# Reading an antibody interface with a DUF4926 domain-containing protein

A histidine, whose ring can both pack against neighbours and form hydrogen bonds, stands on a strand in the site considered here. The target is a DUF4926 domain-containing protein, and the binder is an antibody Fv with a heavy and a light variable domain. All structures and outcomes below are computed predictions, plausible but unconfirmed by experiment.

Target sequence: MTLATCTGSKIACFEFMEDYHTTAITNQYITVITRDGIAWHVPVYDGDTYEVTDSDGNTAIFVV

Starting design: VH: EVQLVQSGAEVKKPGSSVKVSCKASGYTFTDYIISWVRQAPGQGLEWMGEIFPHDDYTMYAQKFQGRVTITADESTSTAYMELSSLRSEDTAVYYCARGKEPPQMLIGYWGQGTLVTVSS VL: NFMLTQPHSVSESPGKTVTISCTRSSGNIEGLAVQWYQQRPGSAPTTVIYRWSNRASGVPDRFSGSIDSSSNSASLTISGLKTEDEADYYCQSLDVDILTLVFGGGTKLTVL

Numbering runs sequentially along each chain, without an antibody scheme, which makes that histidine target His41. Each mutant is compared with the baseline, the best design up to that point.

## Light Gly31Asn

Light Gly31, in CDR-L1, only grazes target Arg35, Asp36 and Gly37. What follows from giving it an amide side chain?

Predicted stability stays about the same, and glycine is kept. Asparagine brushes the same residues just as lightly, so it apparently adds nothing of use.

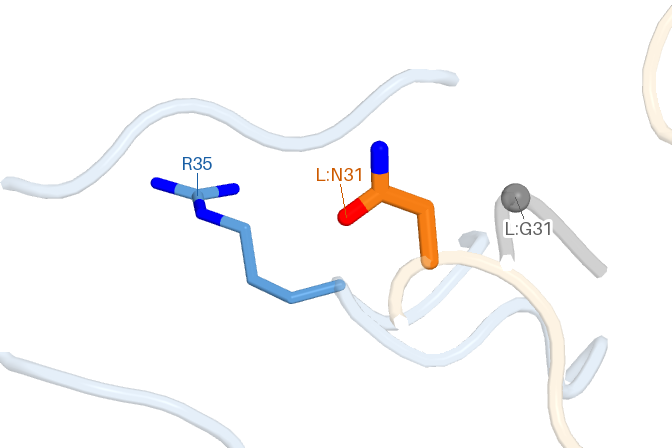
Light Gly31Asn beside target Arg35, with the old residue in gray, the new in orange and the target in blue. In every panel, a dashed line is a polar contact in that particular model; some don't hold up in repeat predictions, and the text doesn't count them.

## Heavy Met105Trp

In CDR-H3, heavy Met105 lies against target Ala39, and their backbones share a hydrogen bond. How does tryptophan fare here?

It is predicted to destabilize the complex, so methionine stays. The mutant's pose is uncertain, but a rigid double ring may be too bulky where two backbones come so close.

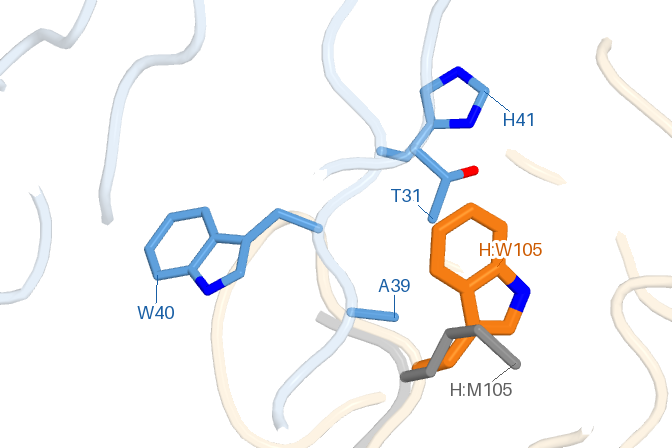
Heavy Met105Trp with target Thr31, Ala39, Trp40 and His41.

## Heavy Ile33Arg

Heavy Ile33, in CDR-H1, makes only glancing contact with target His41. What does a longer, positively charged arginine do?

The prediction is a less stable complex, and the mutation is dropped. No reliable arrangement emerges, though the cost of partly burying a charge beside the histidine is one possible cause.

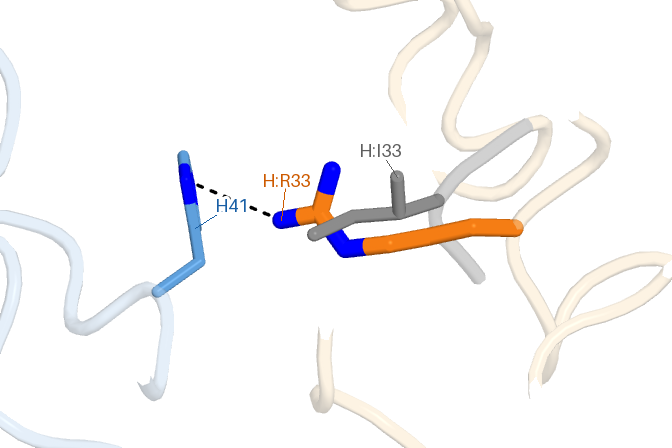
Heavy Ile33Arg next to target His41.

## Light Leu99Trp

Light Leu99, in CDR-L3, rests on target Thr31. What is the effect of enlarging it to tryptophan?

The larger residue is expected to destabilize the complex, and leucine remains. The new contacts cannot be assigned with confidence; the space beside the threonine may be too small for an indole.

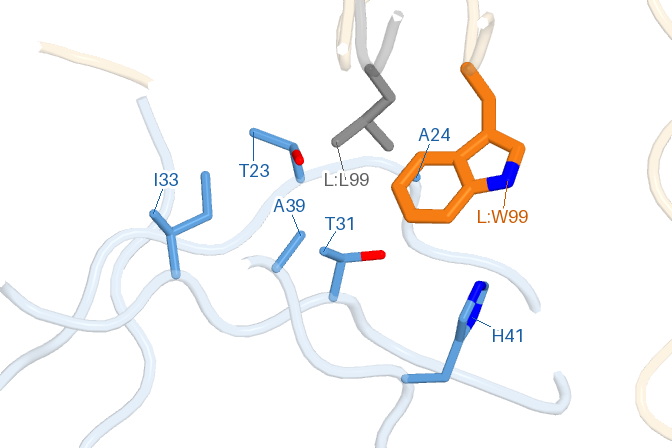
Light Leu99Trp among target residues including Thr23, Thr31, Ile33 and Ala39.

## Heavy Phe52Tyr

The ring of heavy Phe52, in CDR-H2, sits against target His41. Does adding a hydroxyl matter?

Modelled stability is essentially unchanged, and the baseline keeps phenylalanine. Tyrosine meets the same histidine, which suggests that the ring common to both supplies the contact.

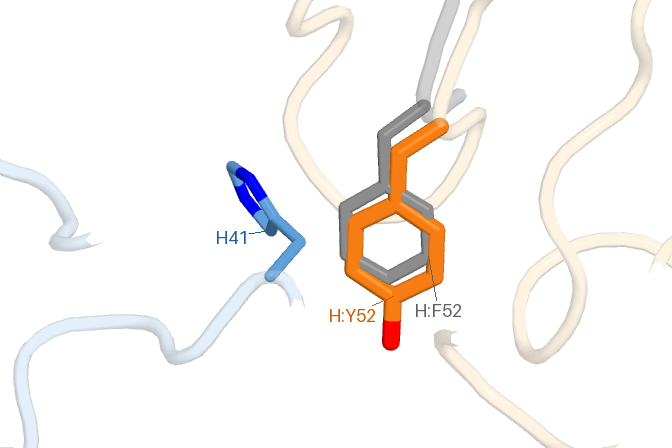
Heavy Phe52Tyr alongside target His41.

## Heavy Glu101His

Heavy Glu101, in CDR-H3, forms a hydrogen bond with target Ser55. How does histidine, another hydrogen-bonding residue, compare?

This exchange is predicted to destabilize the complex and is set aside. Its geometry is unresolved, but the shorter, stiffer histidine may not reach the serine as glutamate does.

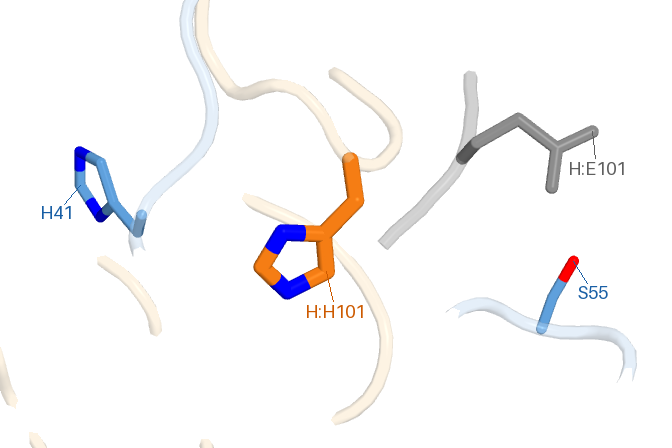
Heavy Glu101His with target His41 and Ser55.

## Light Leu32Gln

Light Leu32, in CDR-L1, covers target Gly37. What happens with a polar glutamine of similar size?

The complex is predicted to lose stability, so the baseline is unchanged. There is no dependable structure to inspect. A glycine leaves its backbone exposed, and that flat patch may suit a nonpolar neighbour better than an amide.

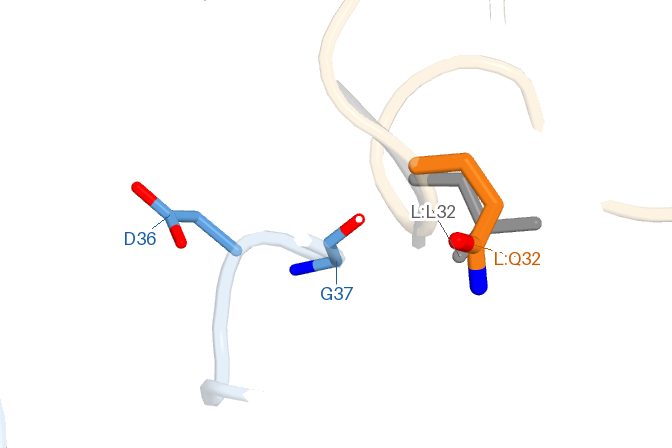
Light Leu32Gln near target Asp36 and Gly37.

## Heavy Pro102Val

Heavy Pro102, in CDR-H3, leans on target Ser55. What comes of trading its ring for a branched valine?

Valine is predicted to destabilize the complex, and proline is retained. The mutant cannot be placed confidently. Since both residues are small and nonpolar, the loss may come from releasing proline's restraint on the backbone.

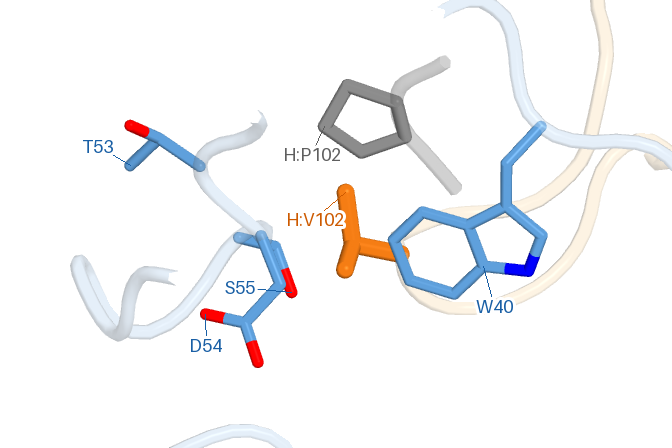
Heavy Pro102Val, laid onto the baseline's pose, with target Trp40, Thr53, Asp54 and Ser55.

## Heavy Gln104Ile

Heavy Gln104, in CDR-H3, contacts two hydrophobic target residues, Ile38 and Trp40. How does a hydrophobic isoleucine do in its place?

The computed stability is about level with the baseline, which keeps glutamine. Isoleucine's placement is uncertain, so contacts cannot explain why matching the neighbours' chemistry brings no gain.

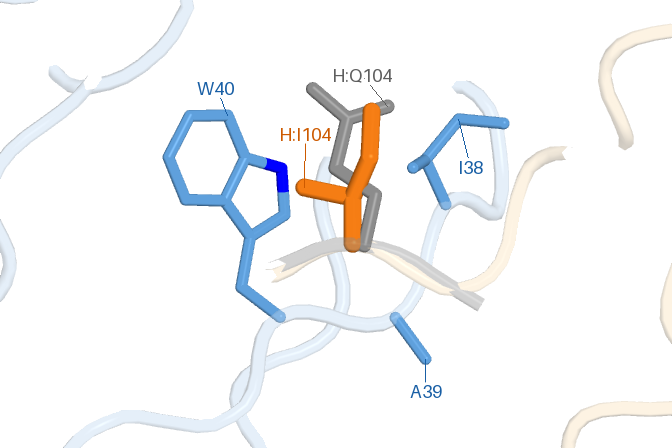
Heavy Gln104Ile beside target Ile38, Ala39 and Trp40.

## Light Arg51Trp

Light Arg51, in CDR-L2, forms a salt bridge with target Asp36 and lies along target Ile38. What does tryptophan change?

Destabilization is predicted, and arginine stays. Although the new pose is doubtful, a neutral indole cannot form a salt bridge, and losing that charge pair is the likely cost.

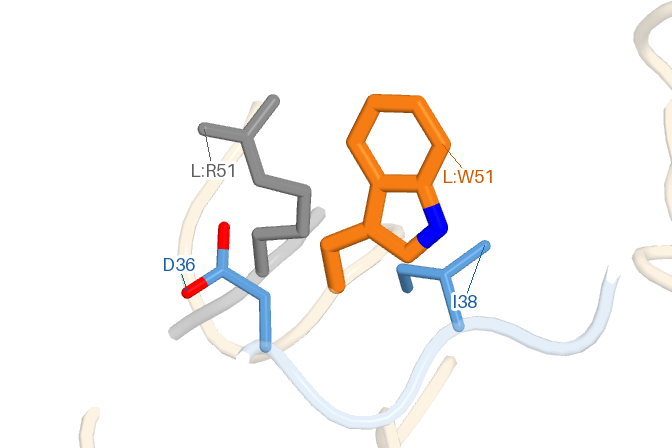
Light Arg51Trp with target Asp36 and Ile38.

## Light Leu32Tyr

Light Leu32 still sits over target Gly37. How does the complex respond to an aromatic tyrosine there?

The mutation is predicted to stabilize the complex and becomes part of the baseline. Tyrosine only skims target Asp36 and Gly37, so direct contacts do not account for the gain. Given the glutamine result, a large and mostly nonpolar side chain may help support this loop.

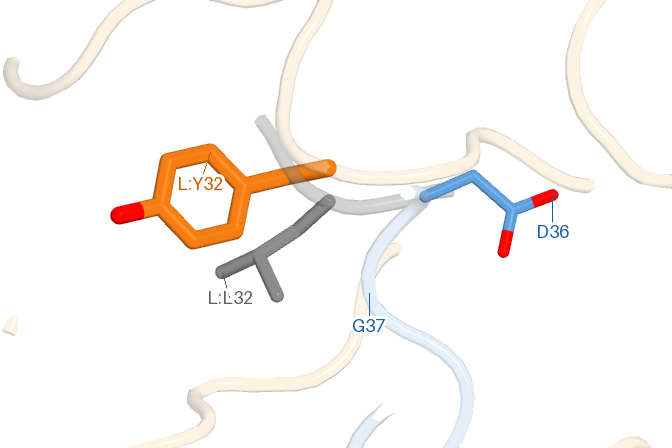
Light Leu32Tyr near target Asp36 and Gly37.

## Light Tyr32Asp

Light Tyr32 now makes faint contact with target Asp36 and Gly37. What if it becomes a small, acidic aspartate?

Aspartate is expected to destabilize the complex, so tyrosine carries forward. With no trustworthy pose, the reason is tentative: nonpolar bulk is lost, and the new charge may repel target Asp36.

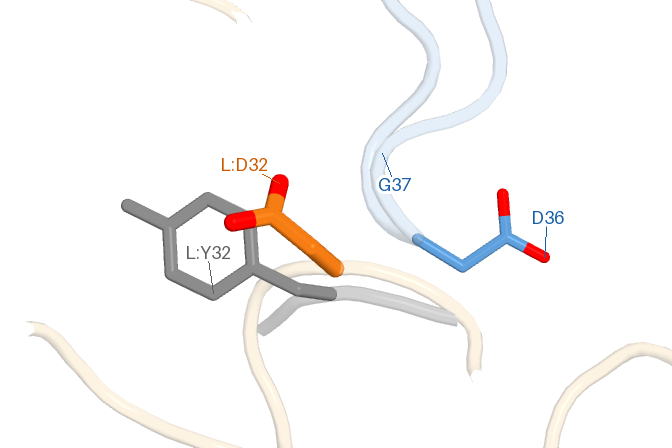
Light Tyr32Asp with target Asp36 and Gly37.

## Heavy Pro102Asn

In the current baseline, heavy Pro102 touches target Asp54 and Ser55. How does asparagine fare beside these polar residues?

It is predicted to destabilize the complex severely, and proline again stays. Its contacts cannot be read reliably. Both a nonpolar and a polar replacement lose ground, which points to a role for proline in shaping CDR-H3.

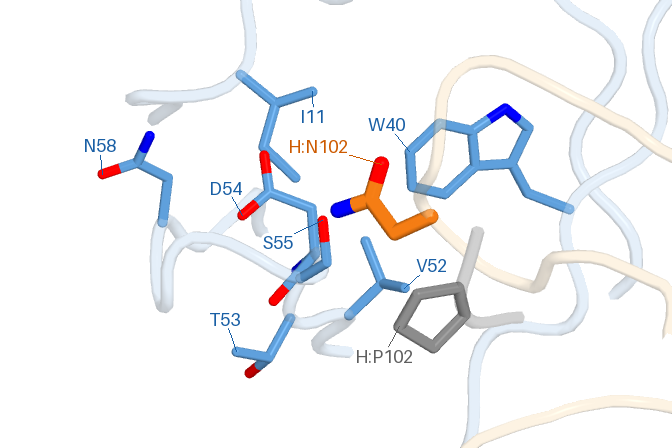
Heavy Pro102Asn, laid onto the baseline's pose, with target residues including Trp40, Val52, Asp54 and Ser55.

## Heavy Pro103Gly

Heavy Pro103, in CDR-H3, nestles against target Trp40, His41 and Val52, and its backbone hydrogen-bonds to that of His41. What results from removing its side chain?

Glycine is predicted to stabilize the complex greatly, and this mutant becomes the baseline. The backbone hydrogen bond survives, while the proline's packing disappears.

Elsewhere, heavy Ile33 now packs against target His41, heavy Glu50 hydrogen-bonds to that histidine, and heavy Phe52 reaches target Tyr29. In exchange, the histidine loses its hydrogen bond with heavy Asp55 and its contact with heavy Tyr57, and heavy Pro102 leaves target Ser55. Glycine's small size and flexibility probably let the heavy chain settle into a better overall fit.

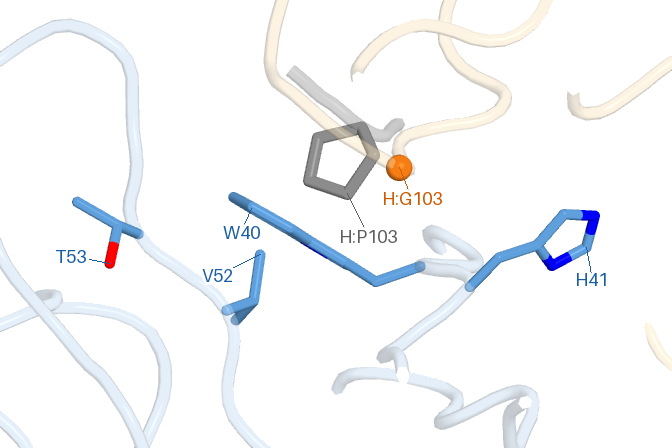
Heavy Pro103Gly with target Trp40, His41, Val52 and Thr53.

## Heavy Gln104Glu

Heavy Gln104 continues to lie against target Ile38 and Trp40. Does a negative charge on nearly the same shape make a difference?

The effect on predicted stability is negligible, and glutamine is kept. Glutamate touches the same two residues. Together with the isoleucine result, this suggests that the chemistry of the side chain's tip matters little.

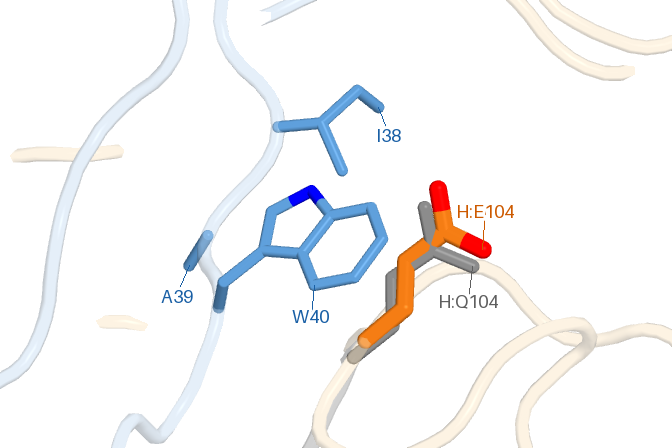
Heavy Gln104Glu beside target Ile38, Ala39 and Trp40.

## Heavy His54Trp

Heavy His54, in CDR-H2, rests against target Pro43. Aromatic rings often pair with proline, so what does a larger one do?

A large destabilization is predicted, and histidine remains. The mutant has no well-defined pose; one possibility is that the indole crowds the target and disturbs neighbouring CDR-H2 contacts.

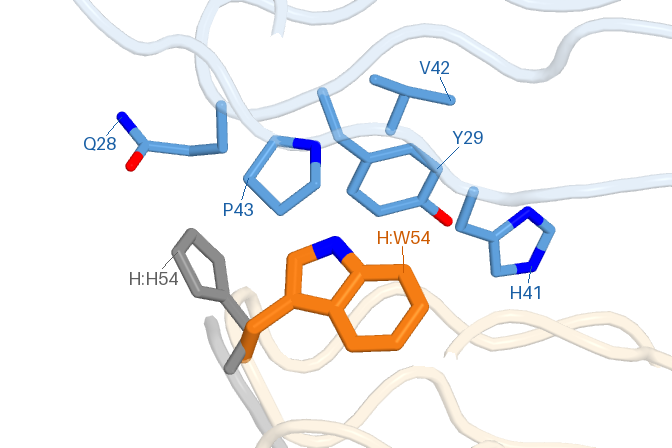
Heavy His54Trp, laid onto the baseline's pose, with target Gln28, Tyr29, His41, Val42 and Pro43.

## Heavy Tyr57Ser

Heavy Tyr57, in CDR-H2, now packs against target Thr26 and Tyr29. What is the effect of shrinking it to serine?

The smaller residue is predicted to stabilize the complex and is carried forward. Serine stays in contact with target Tyr29 and adds a hydrogen bond to it, while heavy Met59 gains contact with target Ile25. Removing the ring may let this part of the loop approach more closely.

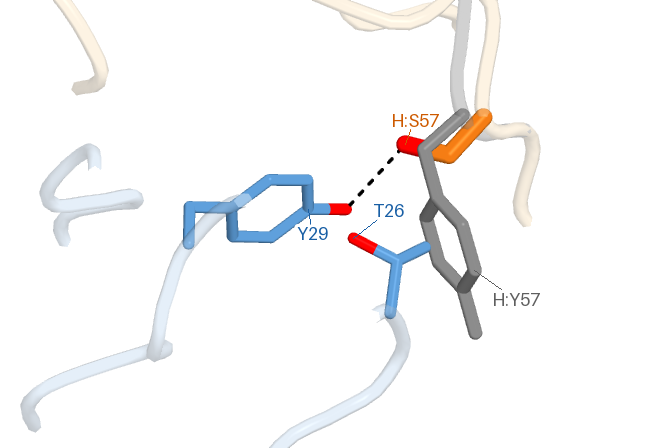
Heavy Tyr57Ser with target Thr26 and Tyr29.

## The resulting design

The best design combines light Leu32Tyr, heavy Pro103Gly and heavy Tyr57Ser. Its complex is predicted to be far more stable than that of the starting design, and its interface is modelled with confidence.

Final sequence: VH: EVQLVQSGAEVKKPGSSVKVSCKASGYTFTDYIISWVRQAPGQGLEWMGEIFPHDDSTMYAQKFQGRVTITADESTSTAYMELSSLRSEDTAVYYCARGKEPGQMLIGYWGQGTLVTVSS VL: NFMLTQPHSVSESPGKTVTISCTRSSGNIEGYAVQWYQQRPGSAPTTVIYRWSNRASGVPDRFSGSIDSSSNSASLTISGLKTEDEADYYCQSLDVDILTLVFGGGTKLTVL

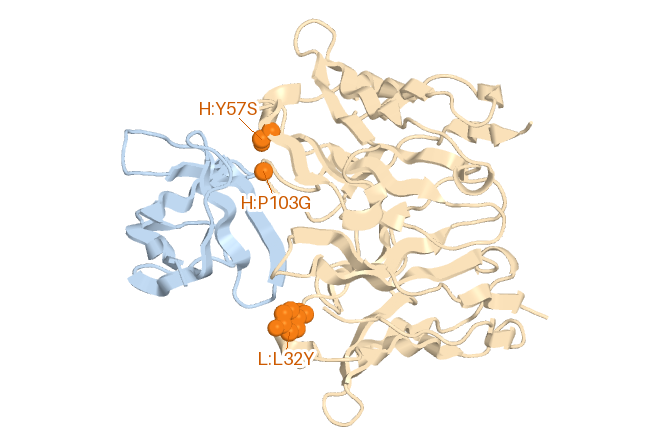
The whole final complex, with the target in pale blue, the binder in pale orange and the side chains that differ from the start as orange spheres.

## What this target wants from a binder

The predictions favor an interface built on backbone hydrogen bonds: heavy Gly103 to target His41, heavy Met105 to target Ala39, and light Ala33 to target Asp36. In CDR-H3 they prefer a rigid proline at heavy 102 followed by glycine at heavy 103, with heavy Glu101 hydrogen-bonding to target Ser55 despite the like charge of nearby target Asp54.

Around target His41, the favored design offers nonpolar packing from heavy Ile33, Phe52 and Met105, plus a hydrogen bond from heavy Glu50. Target Tyr29 suits a small hydroxyl-bearing residue at heavy 57. Light Arg51 supplies a positive partner for target Asp36 and joins heavy Leu106 and light Leu94 around target Ile38. At light 32, tyrosine is preferred to leucine, and glutamine and aspartate are disfavored.

There is latitude for either phenylalanine or tyrosine at heavy 52, glycine or asparagine at light 31, and glutamine, glutamate or isoleucine at heavy 104. The predictions argue against tryptophan at heavy 54, heavy 105, light 51 and light 99, against arginine at heavy 33 or histidine at heavy 101, and against giving up heavy Pro102. In the heavy chain, they reward a well-fitting small residue over added bulk.